# A nanobody at the strand and helix surface of a MoaD/ThiS protein

A strand edge offers backbone hydrogen bonds, nonpolar side chains favor burial, and nearby glutamates need water or a polar partner. A binder must reconcile all three at this site on a MoaD/ThiS family protein from Halobacteroidaceae. Every structure and outcome described here is computed, and no measured affinity backs any of them.

Target sequence: MKVTVRLFATLKDFFPKNQKKVLVELEAGSTVNEVVEYFGIPQTTPLIIKVNGRSGSKSTVLKDGDRVGIFPPVGGG

Starting nanobody: EVQLVESGGGLVQAGGSLRLSCVASGIAIEYMNLAWYRQPPGNERDWVATISRKAKSYADSVKGRFTVSRDNAKNTLYLQMNSLEPEDTATYYCWDIRRRIWGQGTLVTVSS

A model of the two together, with the target as the first chain:
Amino acid sequence: MKVTVRLFATLKDFFPKNQKKVLVELEAGSTVNEVVEYFGIPQTTPLIIKVNGRSGSKSTVLKDGDRVGIFPPVGGG
Amino acid sequence: EVQLVESGGGLVQAGGSLRLSCVASGIAIEYMNLAWYRQPPGNERDWVATISRKAKSYADSVKGRFTVSRDNAKNTLYLQMNSLEPEDTATYYCWDIRRRIWGQGTLVTVSS
């Protein structure tokens, strides 16, 4: 299956500079956590996850054609 | 110690094909997240493709022409490059994403 991934803000350090988005080919049944690991984002990094514009988590199961956005937490004091 | 050594570069005519190899040592390639980058003459290194145990992806400029793969028994990462264009001329590097280790590079020249 294939999903489209964007990383935002400081997470762009884990993202190729010559791309605005990356189409990732994954095994069927993969979760957002496989995307996190694929880009080399440490498991201890706090993340906000959107799947197709809706809130998700590392455990959200992905489907072909999904759009995944990953953001650092907003420092809302 | 983890080391990466690229080979297979050379001179090829436009429209041709070439397969690059990256031999890893020090750790089994199956457990590495590895990428191919390329540096055109006078330019920065650009991402080409990434492969992990369960995933792979390609830069827009090479999709459909390049295929990344690995052979776990030979501890080797491959980049199959088809339909080569002069714009593909670059030094190609393999990169260990987690350990941030570069290979020495292999030069690919595509002539018109």
């Amino acid at each position: 299956m294939k999903v489209t991934v964007r990383l935002f803000a400081t997470l762009k350090d884990f993202f190729p500079k010559n791309q605005k988005k990356v189409l990732v080919e994954l095994e069927a049944g993969s979760t957002v956590n496989e995307v996190v690991e694929y880009f080399g984002i440490p498991q201890t990094t706090p993340l906000i996850i959107k799947v197709n514009g809706r809130s998700g988590s590392k455990s959200t199961v992905l489907k072909d054609g999904d759009r995944v956005g990953i953001f650092p937490p907003v420092g809302g004091g | 110690e983890v080391q990466l050594v690229e080979s297979g570069g050379g001179l090829v005519q436009a429209g041709g094909s070439l397969r690059l190899s990256c031999v890893a040592s020090g750790i089994a390639i199956e457990y590495m997240n590895l990428a191919w980058y390329r540096q055109p003459p006078g330019n920065e290194r650009d991402w080409v493709a990434t492969i992990s145990r369960k995933a792979k992806s390609y830069a827009d400029s090479v999709k459909g022409r390049f295929t990344v793969s690995r052979d776990n028994a030979k501890n080797t990462l491959y980049l199959q490059m088809n339909s080569l264009e002069p714009e593909d001329t670059a030094t190609y590097y393999c990169w260990d994403i987690r350990r941030r280790i570069w290979g020495q590079g292999t030069l690919v020249t595509v002539s018109s």

Numbering runs sequentially along each chain and follows no antibody scheme. The binder's CDR2 lies along the target strand at Val24 and Glu25 and against Tyr38 of the target helix, while framework residues Trp47 and Asp60 meet the target loop around Gln19. Each variant is built on and compared with the best design so far, called the reference.

## CDR1 and the CDR2 edge

The first swap is proline in place of binder Ala28, a CDR1 residue with no steady target contact. It is predicted to leave binding as it is, and is not kept. Proline makes no steady contact either, so its rigid ring probably lies too far away to matter.

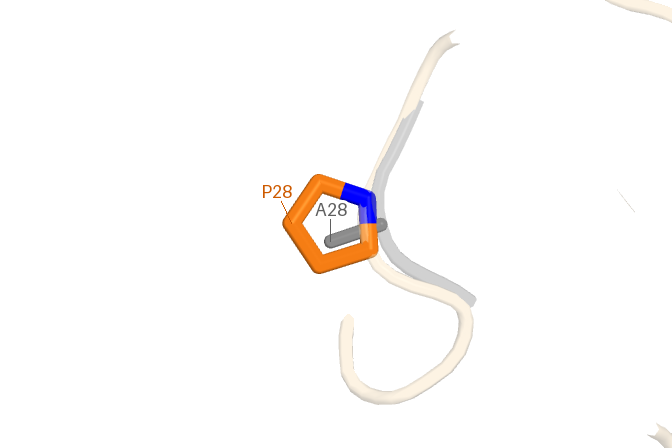
Proline in place of Ala28, with no target residue near enough to draw; close-ups show old side chains in gray, new ones in orange and target residues in blue. In every panel, a dashed line is a polar contact in that particular model; the text counts only contacts that most of the models share.

One variant combines tryptophan in place of Ala55, tyrosine in place of Ser57, serine in place of Ala59 and tryptophan in place of Ile97. Ala55 rests on target Tyr38, and Ser57 hydrogen-bonds to Tyr38 while packing against it and Val24. Ala59 and CDR3's Ile97 only graze the target. The combination is computed to reduce affinity sharply, and no reliable pose emerges. The added aromatic bulk may crowd the interface, though no swap can be singled out.

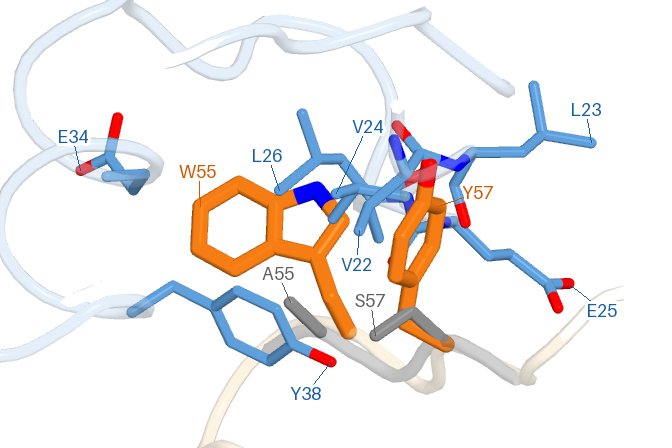
Tyr57 and Trp55 laid onto the reference pose, near target Val24, Leu26 and Tyr38.

Another places phenylalanine at Lys56, lysine at Ser57, phenylalanine at Tyr58 and proline at Ile97. Binder Lys56 pairs backbones with target Glu25 and packs on it, Ser57 holds Tyr38, and the other two barely reach the target. This is likely a large setback, with no credible complex. A long, charged residue at 57 is one possible cause.

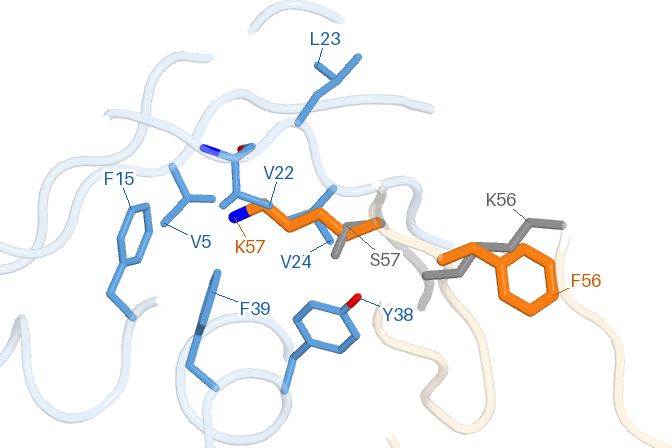
Lys57 and Phe56 laid onto the reference pose, near target Val22, Val24 and Tyr38.

Valine in place of Ser57 alters only the residue lying against target Val24 and Tyr38. It is a large predicted loss for binding, and the pose becomes uncertain. Valine lacks the hydroxyl and adds a branch, either of which could spoil a close polar fit.

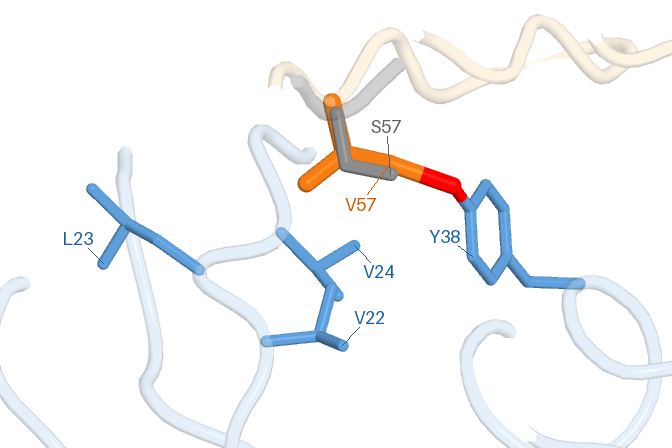
Valine in place of Ser57, beside target Val24 and Tyr38.

## Around target Tyr38

Binder Thr50, in CDR2, packs on target Tyr38 and shares a backbone hydrogen bond with it. With serine in place of Thr50, the target is expected to find a tighter partner, and this variant becomes the reference. Serine keeps both interactions, so the contacts do not explain the gain.

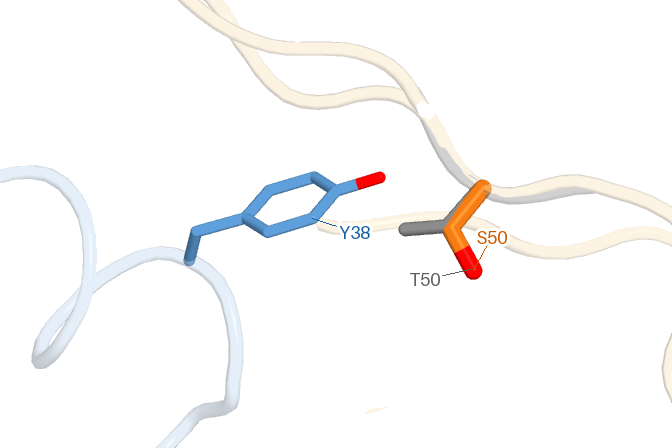
Serine in place of Thr50, beside target Tyr38.

Glycine in place of Ser50 comes with phenylalanine at Ile51, alanine at Lys56 and glycine at Ser57. Both serines engage target Tyr38, Ile51 brushes it, and Lys56 pairs with Glu25. Predicted binding falls far below the reference, without a dependable pose. Trimming so many side chains while enlarging another may unsettle CDR2.

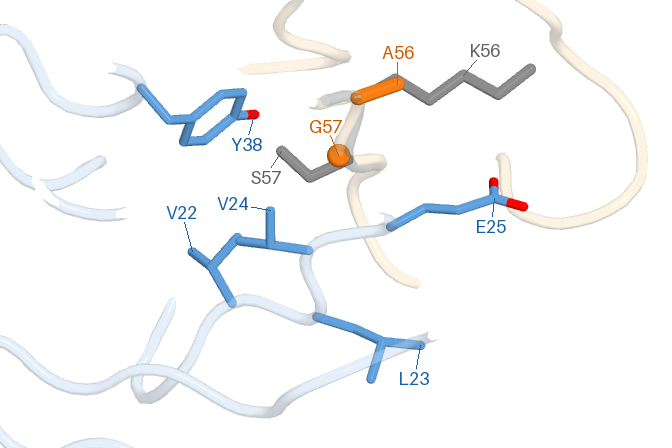
Ala56 and Gly57, near target Val24, Glu25 and Tyr38.

Threonine in place of Ser57 retains a hydroxyl at the position that hydrogen-bonds to target Tyr38. The swap is modelled to weaken binding greatly, and no pose is trustworthy. Since threonine differs only by a methyl group, space seems to be the constraint.

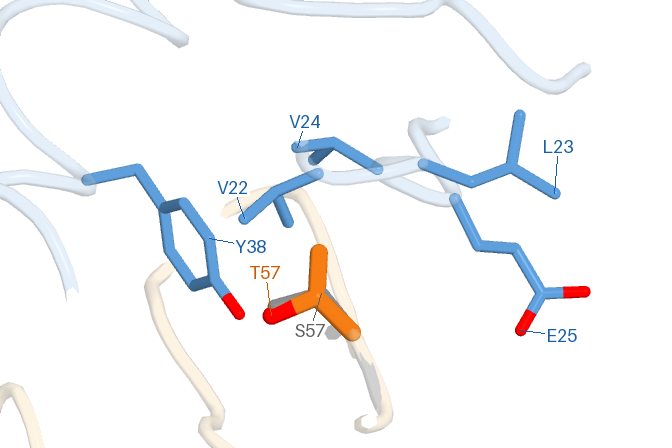
Thr57 laid onto the reference pose, beside target Val24 and Tyr38.

Valine in place of Ile51 is joined by phenylalanine at Lys56, isoleucine at Ser57 and asparagine at Arg98. Lys56 and Ser57 engage target Glu25 and Tyr38, while Ile51 and Arg98 skim the helix. The variant is computed to be strongly affinity-reducing, with no convincing placement. Isoleucine branches like valine and threonine, making position 57 the likeliest culprit.

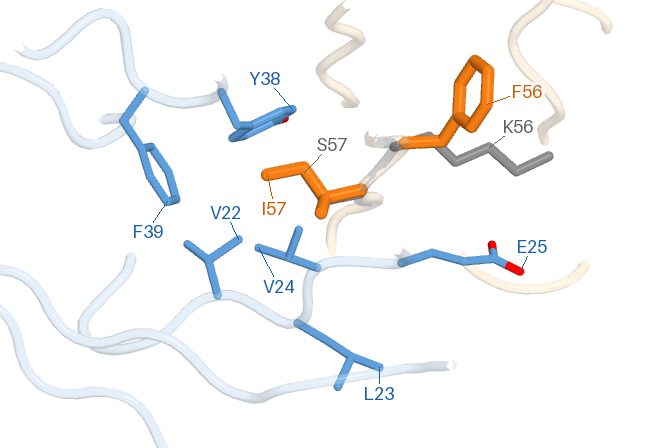
Ile57 and Phe56, near target Val24, Glu25 and Tyr38.

## CDR3 and CDR2 along the helix

Binder Ile97 lightly touches target Tyr38 and Phe39. Lysine in place of Ile97 is likely a setback, and Ile97 stays. Lysine hydrogen-bonds to the Tyr38 backbone, but binder Lys54 loses a backbone bond that the reference makes with target Glu27. The new bond may come at the cost of shifting CDR2.

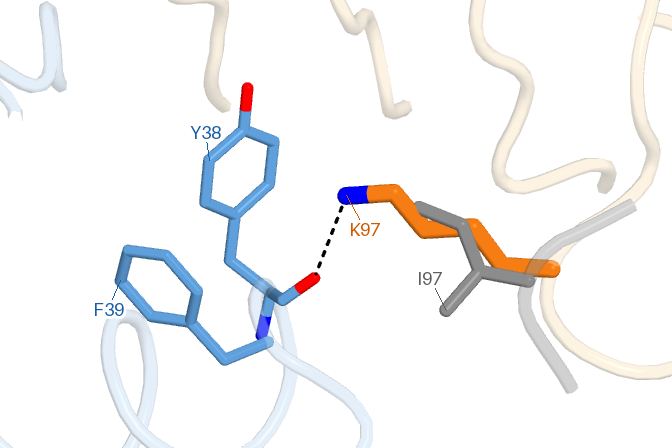
Lysine in place of Ile97, beside target Tyr38 and Phe39.

Glycine in place of Ser57 removes the side chain that packs on target Val24 and hydrogen-bonds to Tyr38. It is predicted to be roughly binding-neutral and is not adopted. Glycine retains the backbone bond to Tyr38, although binder Ser50 and Lys54 lose theirs to Tyr38 and Glu27. Smallness apparently matters more here than the hydroxyl.

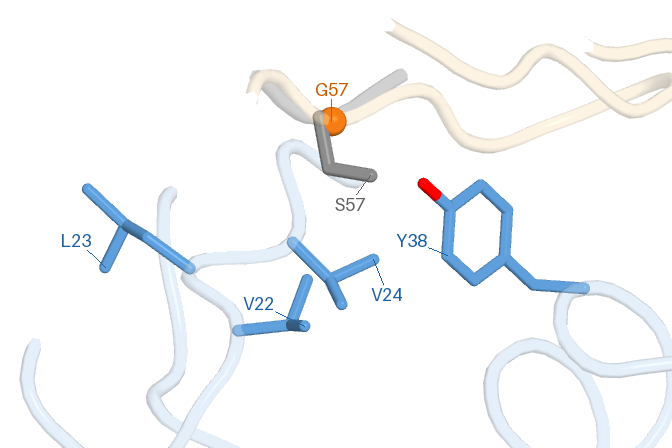
Glycine in place of Ser57, beside target Val24 and Tyr38.

Binder Ser50 both packs on and bonds to target Tyr38. Given glycine in place of Ser50, the target is expected to find an essentially unchanged partner, so serine remains. The backbone bond survives, and a new salt bridge from binder Lys54 to target Glu34 may offset the lost packing. With each glycine tolerated alone, the earlier loss involving both probably arose from their combination or from Phe51 or Ala56.

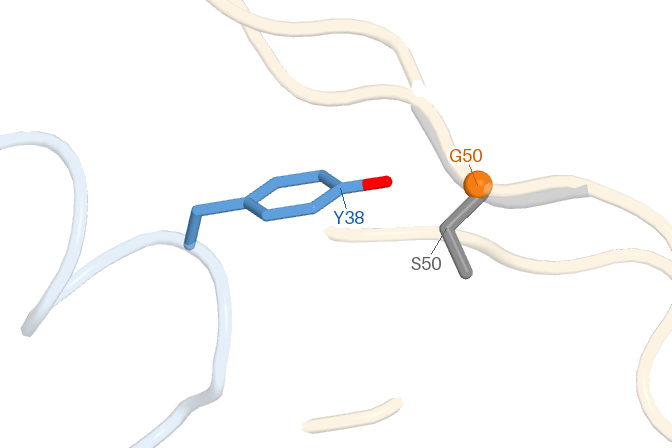
Glycine in place of Ser50, beside target Tyr38.

Aspartate in place of Ser57 brings a carboxylate to the contact with target Val24 and Tyr38. Modelled binding is far down against the reference, and the pose is unresolved. Extra size and a partly buried charge could both contribute.

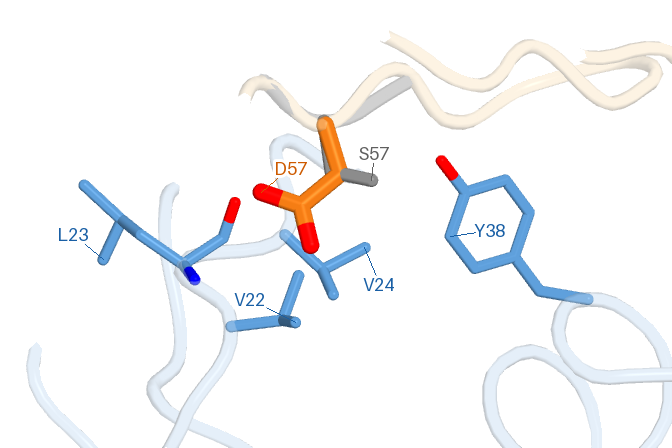
Asp57 laid onto the reference pose, beside target Val24 and Tyr38.

Methionine in place of Ser50 accompanies tyrosine at Lys56, arginine at Ser57 and histidine at Arg98. The old residues contact target Tyr38, Glu25 and, faintly, Glu37. The set is predicted to weaken binding severely and yields no reliable complex. Arginine at 57 is suspect, but the other swaps cannot be judged separately.

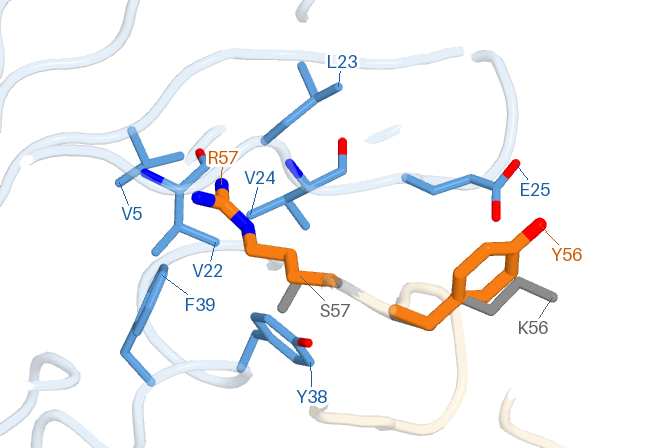
Arg57 and Tyr56 laid onto the reference pose, near target Val24, Glu25 and Tyr38.

## Between strand and helix

Binder Ala55 packs only on target Tyr38. Methionine in place of Ala55 is computed to enhance affinity and enters the reference. Methionine reaches target Val24 and Leu26 on the strand and Glu34, Val35 and Tyr38 on the helix, while binder Lys54 gains a salt bridge to Glu34. The flexible, nonpolar chain probably fills a groove that alanine leaves open.

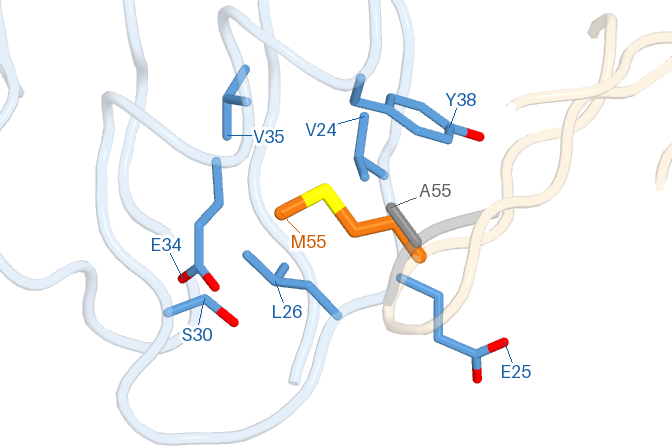
Methionine in place of Ala55, among target Val24, Leu26, Glu34, Val35 and Tyr38.

Valine in place of Asn33 is combined with threonine at Ser50, tyrosine at Lys56 and valine at Ile97. CDR1's Asn33 bonds to the backbone of target Glu37, Ser50 engages Tyr38, Lys56 pairs with Glu25, and Ile97 grazes the helix end. The set is likely an improvement and is carried forward whole. Val33 trades the hydrogen bond for packing on Tyr38, and Val97 settles against Phe39. Tyr56 keeps the backbone pairing and packs on Glu25, while Thr50 retains serine's contacts. Broader nonpolar contact may explain the gain, but no swap earns individual credit, least of all the return to threonine, which ranked below serine when compared alone.

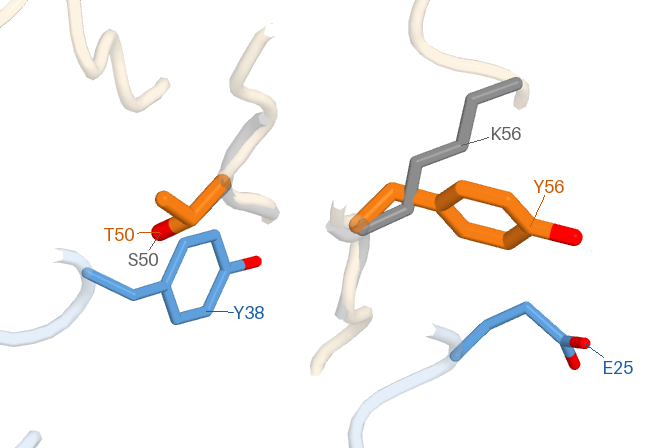
Tyr56 and Thr50, with target Glu25 and Tyr38.

In this reference, binder Ser57 still lies against target Val24 and Tyr38. Arginine in place of Ser57, now on its own, is a large predicted loss for binding. No dependable pose is found, consistent with too little room for a long side chain.

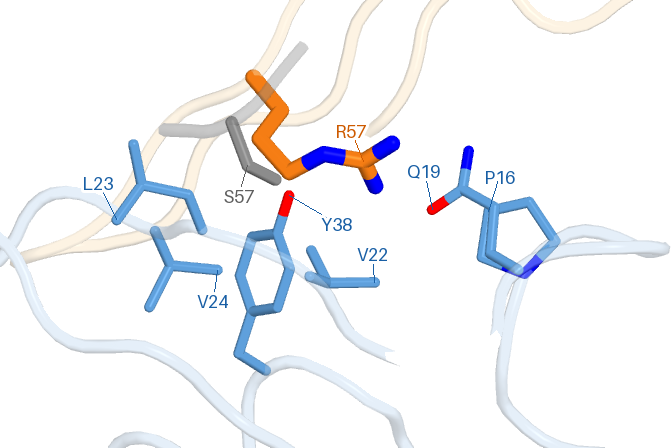
Arginine in place of Ser57, near target Val22, Val24 and Tyr38.

Asparagine in place of Ser57 offers an uncharged amide at the same contact. The target is expected to find this a much looser partner. Asn57 packs on target Val24 and bonds to the Leu23 backbone, abandoning Tyr38. Binder Lys54 gains packing on Glu34, but Thr50 loses its bond to Tyr38, Ser52 its packing there, and Trp47 its contact with Val22. Accommodating the amide seems to displace the binder.

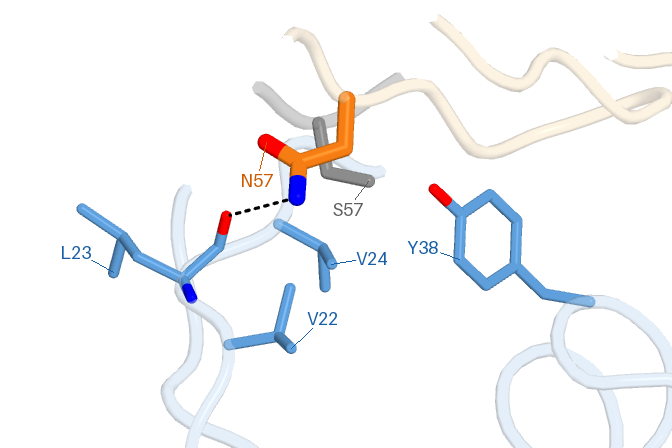
Asparagine in place of Ser57, beside target Leu23, Val24 and Tyr38.

Arginine in place of Lys54 comes with alanine at Met55, glycine at Ser57 and lysine at Arg100. Lys54 touches target Glu27 and pairs with Glu34, Met55 fills the groove, Ser57 holds Tyr38, and Arg100 grazes Phe14. Predicted binding is about flat, so the reference stands. Arg54 keeps the salt bridge and adds a backbone bond to Glu27. Ala55 and Gly57 contact only Tyr38, Lys100 has no steady partner, and binder Ser52 and Val97 lose their packing. Arginine may compensate, but no variant isolates it.

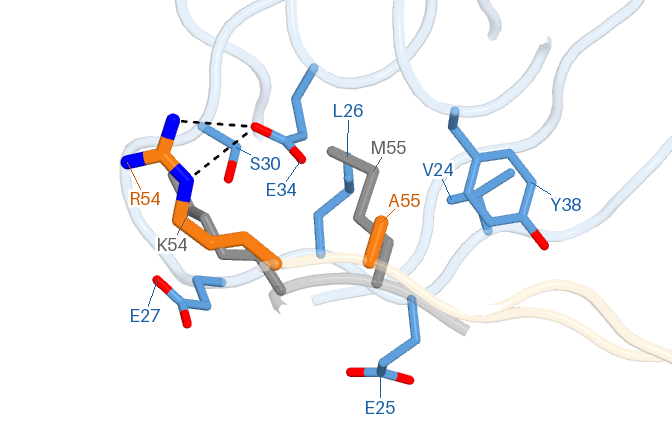
Ala55 and Arg54, near target Leu26, Glu27, Glu34 and Tyr38.

## What the target wants

The best design carries Val33, Met55, Tyr56 and Val97, with Thr50 as at the start. Its predicted binding is far better than the starting nanobody's, and its interface is confidently modelled.

Final sequence: EVQLVESGGGLVQAGGSLRLSCVASGIAIEYMVLAWYRQPPGNERDWVATISRKMYSYADSVKGRFTVSRDNAKNTLYLQMNSLEPEDTATYYCWDVRRRIWGQGTLVTVSS

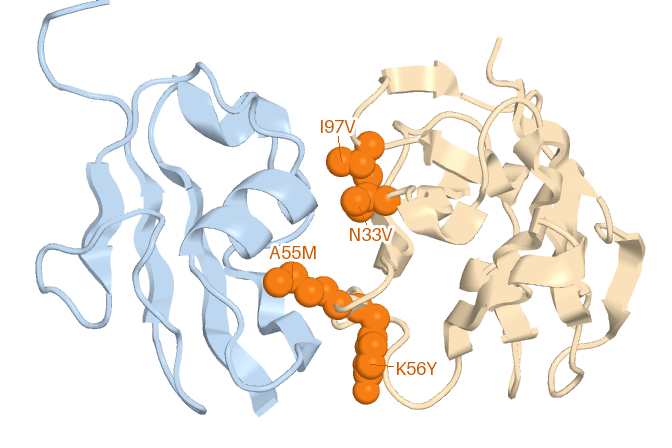
The final complex, with the target pale blue, the binder pale orange and side chains that differ from the start as orange spheres.

The predictions favor a binder that surrounds target Tyr38 with compact residues at 33, 50, 52 and 57 while position 56 pairs backbones with Glu25. They favor methionine at 55 for the groove between strand and helix, although alanine there can be offset by other swaps. Positive side chains at binder 54 and 98 complement target Glu34 and Glu37, and the unvaried Trp47 and Asp60 hold the loop around Gln19. Val33, Tyr56 and Val97 are supported only as a group.

The clearest predicted restriction is at binder position 57, which suits serine and tolerates glycine. Every larger residue tried there, whether polar, charged or nonpolar, comes with a large computed loss. Lysine at 97, beside target Phe39, is also best avoided, despite the hydrogen bond it adds.